Minibinder design against an Actinomycetota septum formation protein

The binder covers a surface of this septum formation protein made of helices, strands and the loops beside them, where hydrophobic side chains lie among charged ones. All structures and binding effects described here are computed, and none has been measured.

Target sequence: MRRTEMRAKAALAGAAMLLAGCSLTGPSTAAVGECVDLQLDATIVAELEGFDCSKEHDAEIYFKGDVTTGGDYDAAAIEREAADLCLVSFEDFVGVEYASSVLDVYYMFPQQDSWATGDRSVICAAYVLDAATGGVTRISGSLEGSAR

Starting binder, 76 residues: QDIEKLKAFKNDDGGPPVKVIEEDDVIYIDARALTEKEFEELIKLVEEVFPDYEMEIEAVEKNGLISIMIALRKKQ

In silico complex, binder last:
Amino acid sequence: MRRTEMRAKAALAGAAMLLAGCSLTGPSTAAVGECVDLQLDATIVAELEGFDCSKEHDAEIYFKGDVTTGGDYDAAAIEREAADLCLVSFEDFVGVEYASSVLDVYYMFPQQDSWATGDRSVICAAYVLDAATGGVTRISGSLEGSAR
Amino acid sequence: QDIEKLKAFKNDDGGPPVKVIEEDDVIYIDARALTEKEFEELIKLVEEVFPDYEMEIEAVEKNGLISIMIALRKKQ
């Protein structure tokens, strides 16, 4: 078996947000069916402001739920469960399976301090992936049923 | 033609499936929140499915998990 060294150039600031979620400092009041702008280079976000999807936006919130991971804060375990939760409802929302969609998911899960206060919330937002850049294509209107 | 093997890639613990996007003459593979073992397995699978392609990888490691974007371009 070849020992795989990570050969990737770490252009970390440019690509990190687009391939990963973020943690929130507290539960967000943004609701399913609202749209948001993403803080693309942030790993911790203080406030997520939802607004009407008729306005131009980065992403649409399509699911909210709670992780069931117990015990002390384990960022990797929490992130994995958050990602799984967001994928459960993706196909029903978009109309096409995740692996074949040009849409991607931005999942948000509790930051350590928020976890300590009992926060277990997960927020799932769908966005149009610009695969060539790893970026977000801004849109207006809802992604629900878009079959993209 | 073996793209379906990549779309069927599953992490041992669940986790996100890989995403395959074809644009122009490039095949993009997006995989998120991989363990180090899953990352190694995915790279081997990509090399097996696309032996005639050059692979360019951008990767980020956060909290012990690896997220990657692979761009595949056919070798000259």
């Amino acid at each position: 078996m070849r020992r795989t060294e990570m050969r990737a150039k770490a252009a970390l600031a440019g690509a990190a947000m687009l391939l990963a979620g973020c943690s929130l400092t507290g539960p967000s009041t943004a609701a399913v069916g609202e749209c948001v702008d993403l803080q693309l280079d942030a790993t911790i976000v203080a406030e997520l402001e939802g607004f009407d999807c008729s306005k131009e936006h980065d992403a649409e919130i399509y699911f909210k739920g709670d992780v069931t991971t117990g015990g002390d804060y384990d960022a990797a375990a929490i992130e994995r469960e958050a990602a799984d939760l967001c994928l459960v409802s993706f196909e029903d929302f978009v109309g096409v399976e995740y692996a074949s969609s040009v849409l991607d998911v931005y999942y948000m899960f509790p930051q350590q301090d928020s976890w300590a206060t009992g926060d277990r919330s997960v927020i799932c937002a769908a966005y149009v992936l610009d695969a060539a850049t790893g970026g977000v294509t801004r849109i207006s209107g809802s992604l629900e049923g878009s079959a993209r | 033609q073996d793209i379906e093997k990549l779309k069927a890639f599953k992490n041992d613990d669940g986790g996100p499936p890989v995403k395959v996007i074809e644009e122009d003459d490039v095949i993009y593979i997006d995989a998120r929140a991989l363990t180090e073992k899953e990352f190694e397995e995915l790279i081997k699978l990509v090399e097996e499915v696309f032996p005639d392609y050059e692979m360019e990888i951008e990767a980020v490691e956060k909290n012990g998990l690896i997220s990657i974007m692979i761009a595949l371009r056919k070798k000259q």

Each variant is compared with the parent sequence, the best design up to that point. Replacements are always in the binder, and since they come in groups, their individual roles are inferred.

Arg32 to Lys with Leu65 to Phe ranks worse. In a binder loop, Lys32 keeps the arginine's packing on target Ala20 and its salt bridge to target Asp104. On the fourth strand, Leu65 lies against Ala76, Glu79 and Arg80 of a target helix, and Phe65 loses Glu79. The flat ring may fit that helix less well than branched leucine.

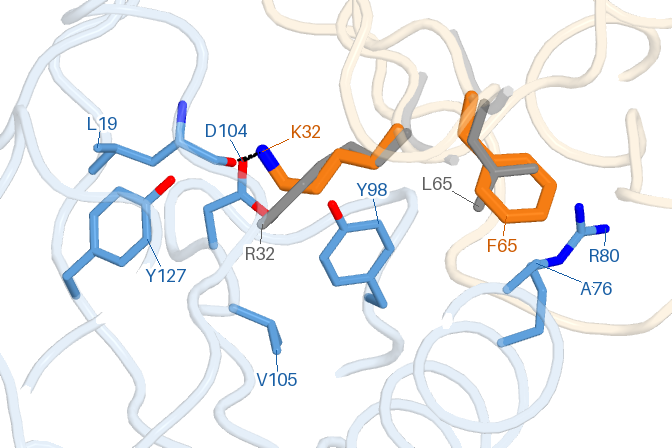
Arg32 to Lys and Leu65 to Phe near target Ala76, Arg80 and Asp104, with old side chains gray, new ones orange and target residues blue. Dashes in these pictures mark polar contacts in a single prediction; the description keeps to bonds found in a majority of the models.

Lys7 to Arg with Glu61 to Gln is predicted to be tolerated, without improving on the parent sequence. Arg7, in the first helix, still rests on target Ala99 but loses the hydrogen bond to target Ser100. Binder Val20 also loses its backbone bond to Ala99, so neither bond seems essential. Position 61 makes no lasting contact in either form.

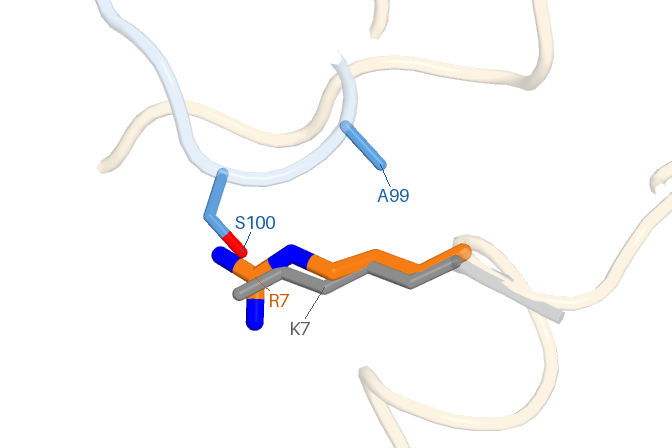
Lys7 to Arg beside target Ala99 and Ser100.

Lys19 to Gly with Glu58 to Leu ranks far worse. From the first strand, Lys19 hydrogen bonds to the backbone of target Tyr98, Ser101 and Leu103 and packs against target Tyr98 and Asp104, whereas Glu58 only grazes the target. The variant cannot be placed reliably. Glycine probably removes an anchor and loosens the strand.

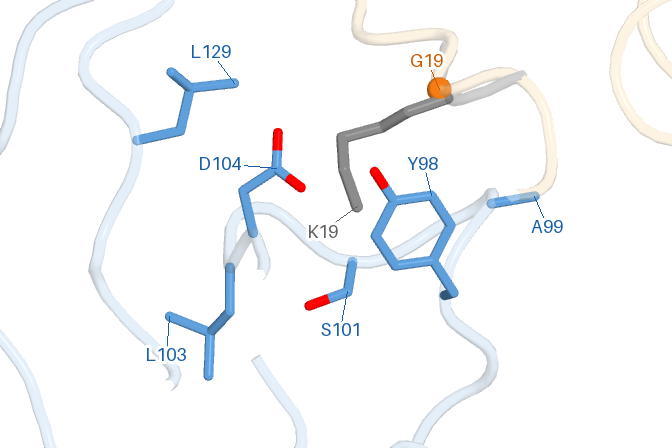
Lys19 to Gly, laid onto the parent's pose, near target Tyr98, Ser101, Leu103 and Asp104.

Pro16 to Ala with Tyr28 to Arg is predicted to be harmless, and the parent sequence stays. Ala16 gives up most of the loop proline's packing on target Ala83 and Leu87. On the second strand, Tyr28 lies on target Ala131 and Ala132; Arg28 hydrogen bonds to their backbone and reaches target Leu129 and Gly134. The binder shifts, and gains may balance losses.

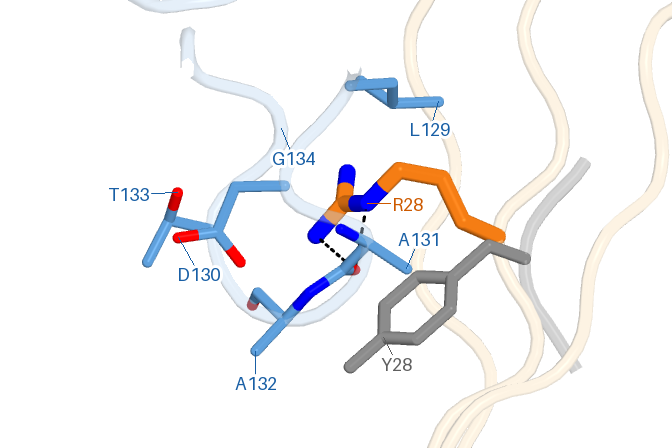
Tyr28 to Arg near target Leu129, Ala131, Ala132 and Gly134.

With Lys62 to Arg and Met69 to Arg, the modelled interaction gets stronger. Arg62, on the third strand, keeps the hydrogen bond to the backbone of target Gly21, trades packing on target Thr43 for Leu19 and Phe109, and adds a salt bridge to target Glu79. Its broad guanidinium group can serve several partners at once. Arg69 turns a glancing contact into a hydrogen bond to the backbone of target Ala131. Both replacements enter the parent sequence.

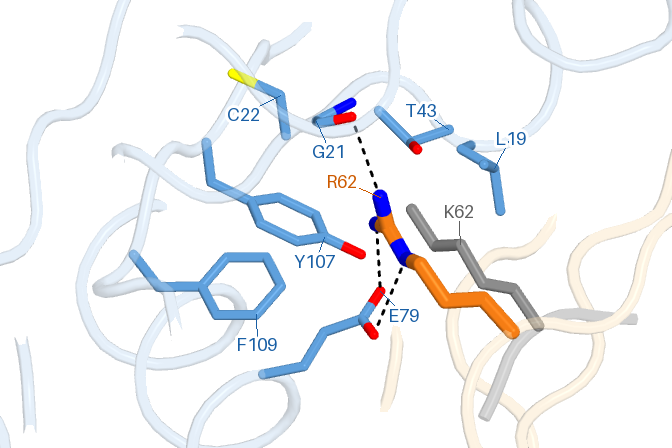
Lys62 to Arg among target Leu19, Gly21, Glu79 and Phe109.

Asn11 to Asp with Lys19 to Arg is predicted to be harmful. Asp11 loses the loop asparagine's hydrogen bond to target Arg80. Arg19 forms a salt bridge with target Asp104 but drops the lysine's bonds to the target backbone, suggesting that positive charge alone does not reproduce the fit of lysine's compact tip.

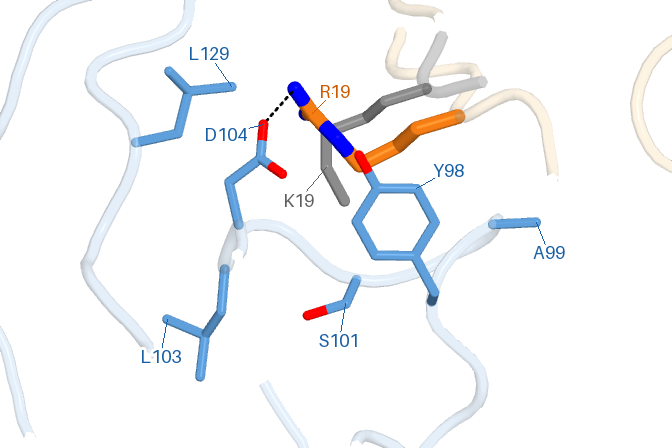
Lys19 to Arg near target Tyr98, Ser101, Leu103 and Asp104.

Tyr28 to Trp, Glu38 to Asp and Glu56 to Asp together rank worse. Trp28 covers the same two target alanines as tyrosine, and Asp56 loses only a marginal contact. In the second helix, Glu38 forms a salt bridge with target Arg80 that Asp38 does not, probably because it is one carbon shorter.

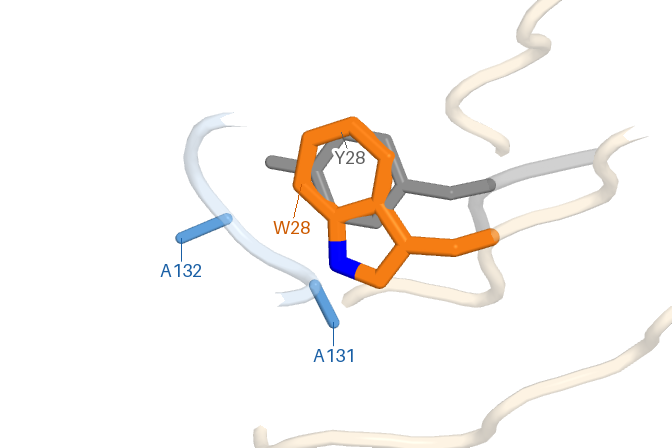
Tyr28 to Trp against target Ala131 and Ala132.

Asp12 to Glu with Arg69 back to Met is predicted to be helpful. Met69 exchanges the hydrogen bond to target Ala131 for hydrophobic packing on target Leu129. Glu12 only brushes target Arg80, but its loop seems to settle there, as binder Asn11 packs against that arginine and binder Asp13 forms a salt bridge with it. Both replacements are carried forward, alongside Arg62.

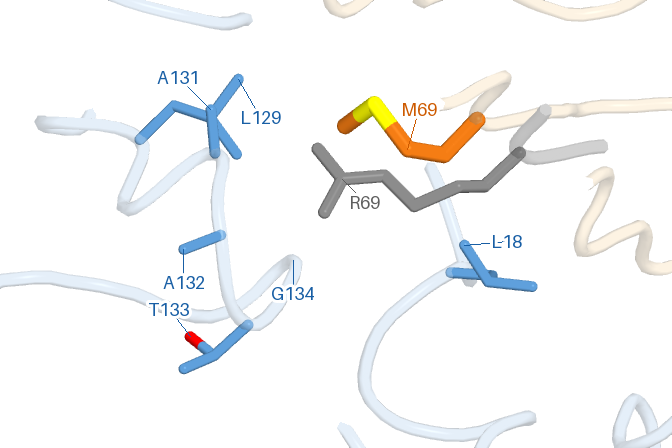
Arg69 to Met near target Leu18, Leu129 and Ala131.

The modelled interaction gets weaker with Glu12 to Tyr, Asp30 to Lys and Met69 to Glu. On the second strand, Lys30 converts a like-charge pairing with target Asp104 into a salt bridge and hydrogen bonds to target Tyr127. However, Glu69 loses the packing on target Leu129, and although Tyr12 still brushes target Arg80, binder Asn11 and Asp13 let go of it. These losses may outweigh the better charge match.

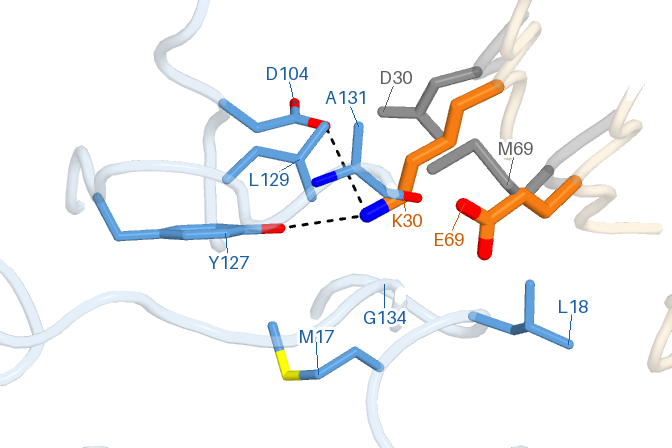
Asp30 to Lys and Met69 to Glu near target Asp104, Tyr127 and Leu129.

Glu36 to Gln with Leu65 to Ala is predicted to be severely damaging. Position 36 has no lasting target contact before or after. Ala65 no longer reaches target Glu79 and Arg80, and the binder moves. The loss of leucine's bulk against the helix is the likelier cause.

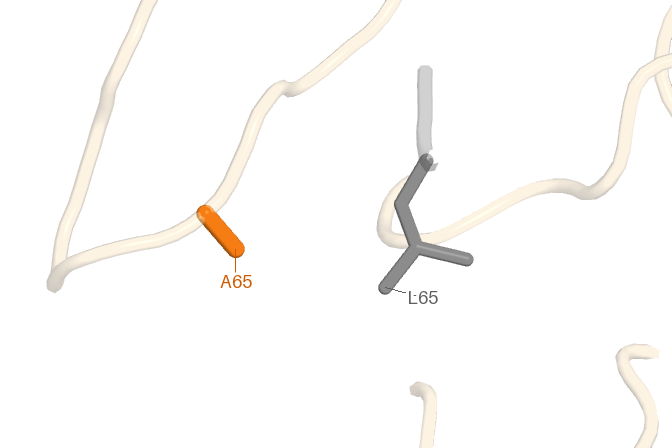
Leu65 to Ala, with the old binder laid onto the new pose and no target residue near enough to draw.

Glu23 to Gln, Asn63 to Arg and Met69 to Lys rank far worse. Position 23 stays peripheral. In its loop, Asn63 packs on target Ala75 and Ala76 and hydrogen bonds to target Glu79. Arg63 forms a salt bridge with Glu79, while binder Arg62 loses both that partner and target Gly21, so the arginines may compete. Lys69 moves from target Leu129 to Leu18 and Gly134.

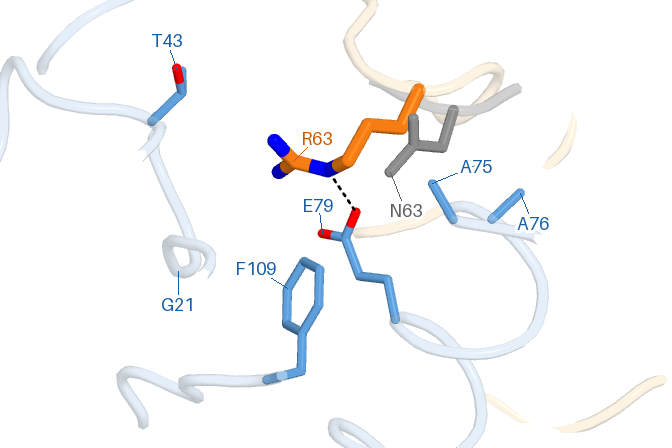
Asn63 to Arg near target Ala75, Ala76, Glu79 and Phe109.

Arg32 to His with Glu58 to Gln is predicted to be harmful. His32 stays on target Ala20, but makes a hydrogen bond to target Asp104 in place of the salt bridge and loses the bond to target Tyr127. Gln58, on the third strand, gains packing on target Met17. Either replacement could be responsible.

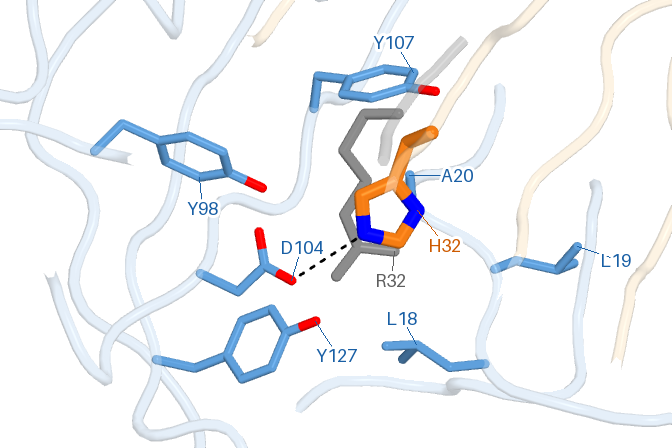
Arg32 to His near target Ala20, Asp104 and Tyr127.

Lys19 to Leu with Leu65 to Tyr is predicted to be tolerated, leaving the parent sequence in place. Leu19 cannot make the lysine's hydrogen bonds but packs on target Tyr98, Ser101 and Asp104. In a shifted pose, Tyr65 leaves the helix for target Tyr106, Tyr107 and Phe109 and bonds to the backbone of target Val105. New packing may therefore compensate for the lysine's bonds.

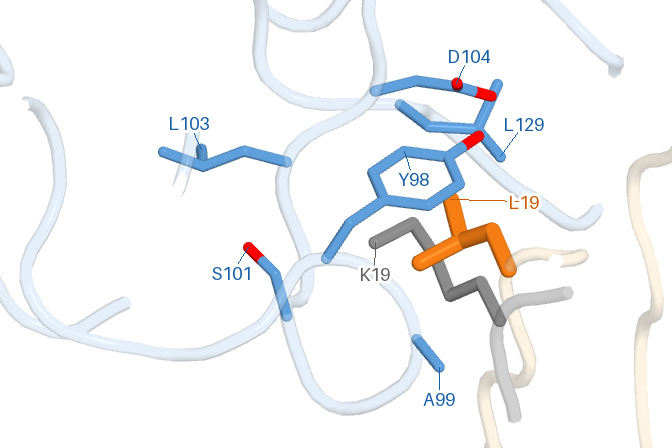
Lys19 to Leu near target Tyr98, Ser101 and Asp104.

With Tyr28 to Met and Glu56 to Tyr, the modelled interaction gets much weaker. Met28 trades target Ala132 for Leu129, which binder Met69 then loses. Tyr56 drops the glutamate's faint contacts with target Arg7 and Lys9. These modest changes do not readily explain so large a decline.

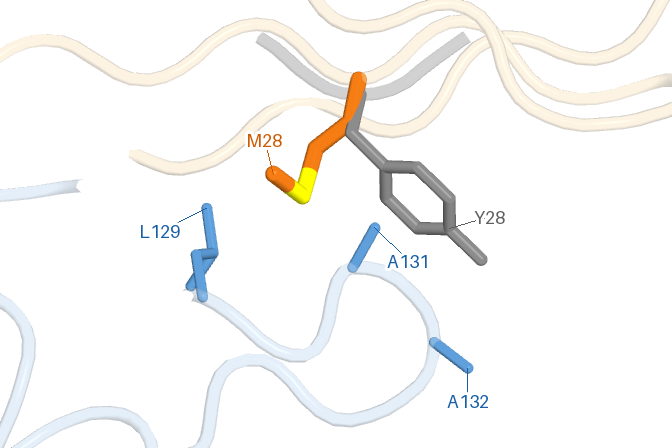
Tyr28 to Met near target Leu129, Ala131 and Ala132.

Ile21 to Pro, Glu38 to Arg and Ile66 to Ala rank far worse. No reliable pose emerges, and each replacement is suspect. Ile21 packs on target Ala131 from a strand, where proline removes a backbone hydrogen-bond donor. Arg38 would face target Arg80 with a like charge. Ile66 has no lasting target contact but may support the binder's fold.

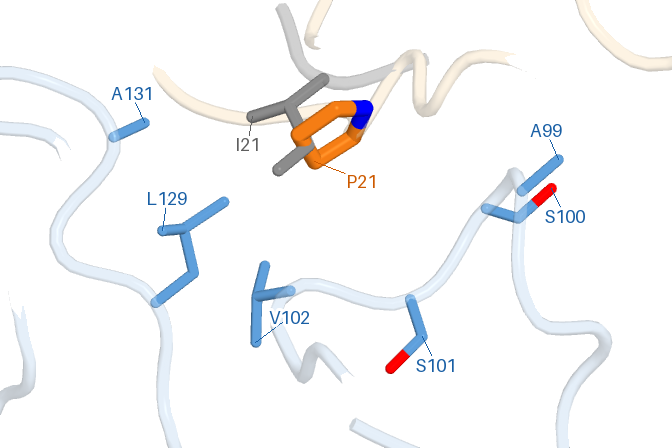
Ile21 to Pro near target Ala99, Leu129 and Ala131.

Gly15 to Val, Arg32 to His and Ile68 to Ala are predicted to be advantageous together. Where the loop glycine only grazes target Asp84, Val15 packs on Asp84, Leu87 and Val88, offering a hydrophobic side chain to a partly hydrophobic helix face. His32 gives up the arginine's salt bridge but packs on target Ala20 and Asp104 and hydrogen bonds to target Tyr98 and Asp104. Ala68, on the fourth strand, lightly touches target Leu18. Since His32 also appears in a worse variant, Val15 is a plausible but unproven source of the gain. All three join the parent sequence.

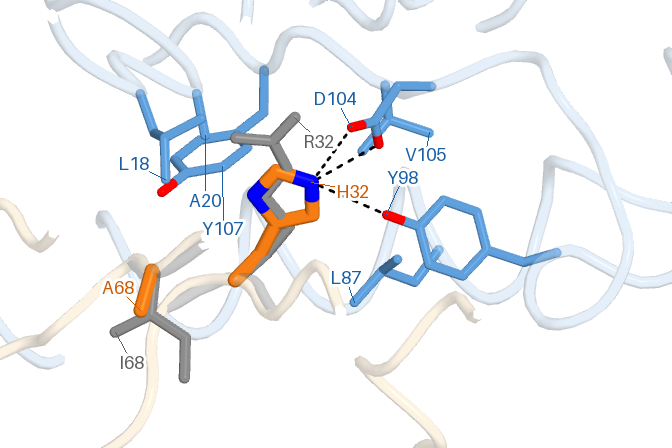
Arg32 to His and Ile68 to Ala near target Leu18, Ala20, Tyr98 and Asp104.

Glu12 to Met, Glu58 to Asp and Ala68 to Gly are predicted to be very harmful. The replacements lose their contacts with target Arg80, Met17 and Leu18 respectively. The binder shifts, and its Asn11 and Asp13 release Arg80. Glycine may also destabilize the strand.

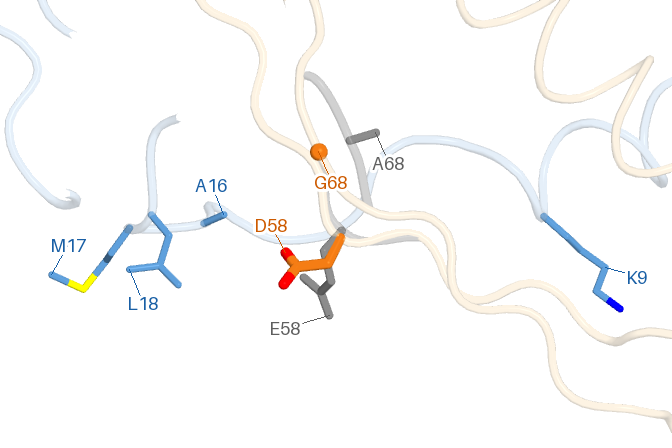
Glu58 to Asp and Ala68 to Gly near target Met17 and Leu18.

The best design carries Glu12, Val15, His32, Arg62 and Ala68. It ranks far better than the start, and its interface is predicted with confidence.

Final sequence: QDIEKLKAFKNEDGVPPVKVIEEDDVIYIDAHALTEKEFEELIKLVEEVFPDYEMEIEAVERNGLISAMIALRKKQ

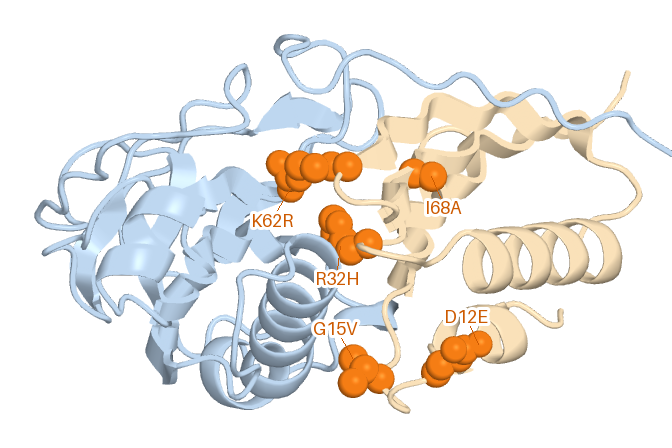
The whole final complex, with the target pale blue, the binder pale orange and side chains that differ from the start as orange spheres.

The predictions favor a binder that surrounds target Arg80 with polar and acidic groups, here Asn11, Asp13 and the long Glu38, and meets target Glu79 with Arg62 and Asn63. They favor hydrophobic packing from Val15 near target Leu87 and Val88, Leu65 on the helix, and Met69 on target Leu129. Binder Lys19 suits the backbone around target Tyr98, although leucine can serve in a shifted pose. Position 32 takes a hydrogen-bond donor for target Asp104, and Tyr28 covers target Ala131 and Ala132. The predictions argue against glycine or proline in the strands, a small residue at 65, neighboring arginines at 62 and 63, and new salt bridges that come at the expense of existing contacts.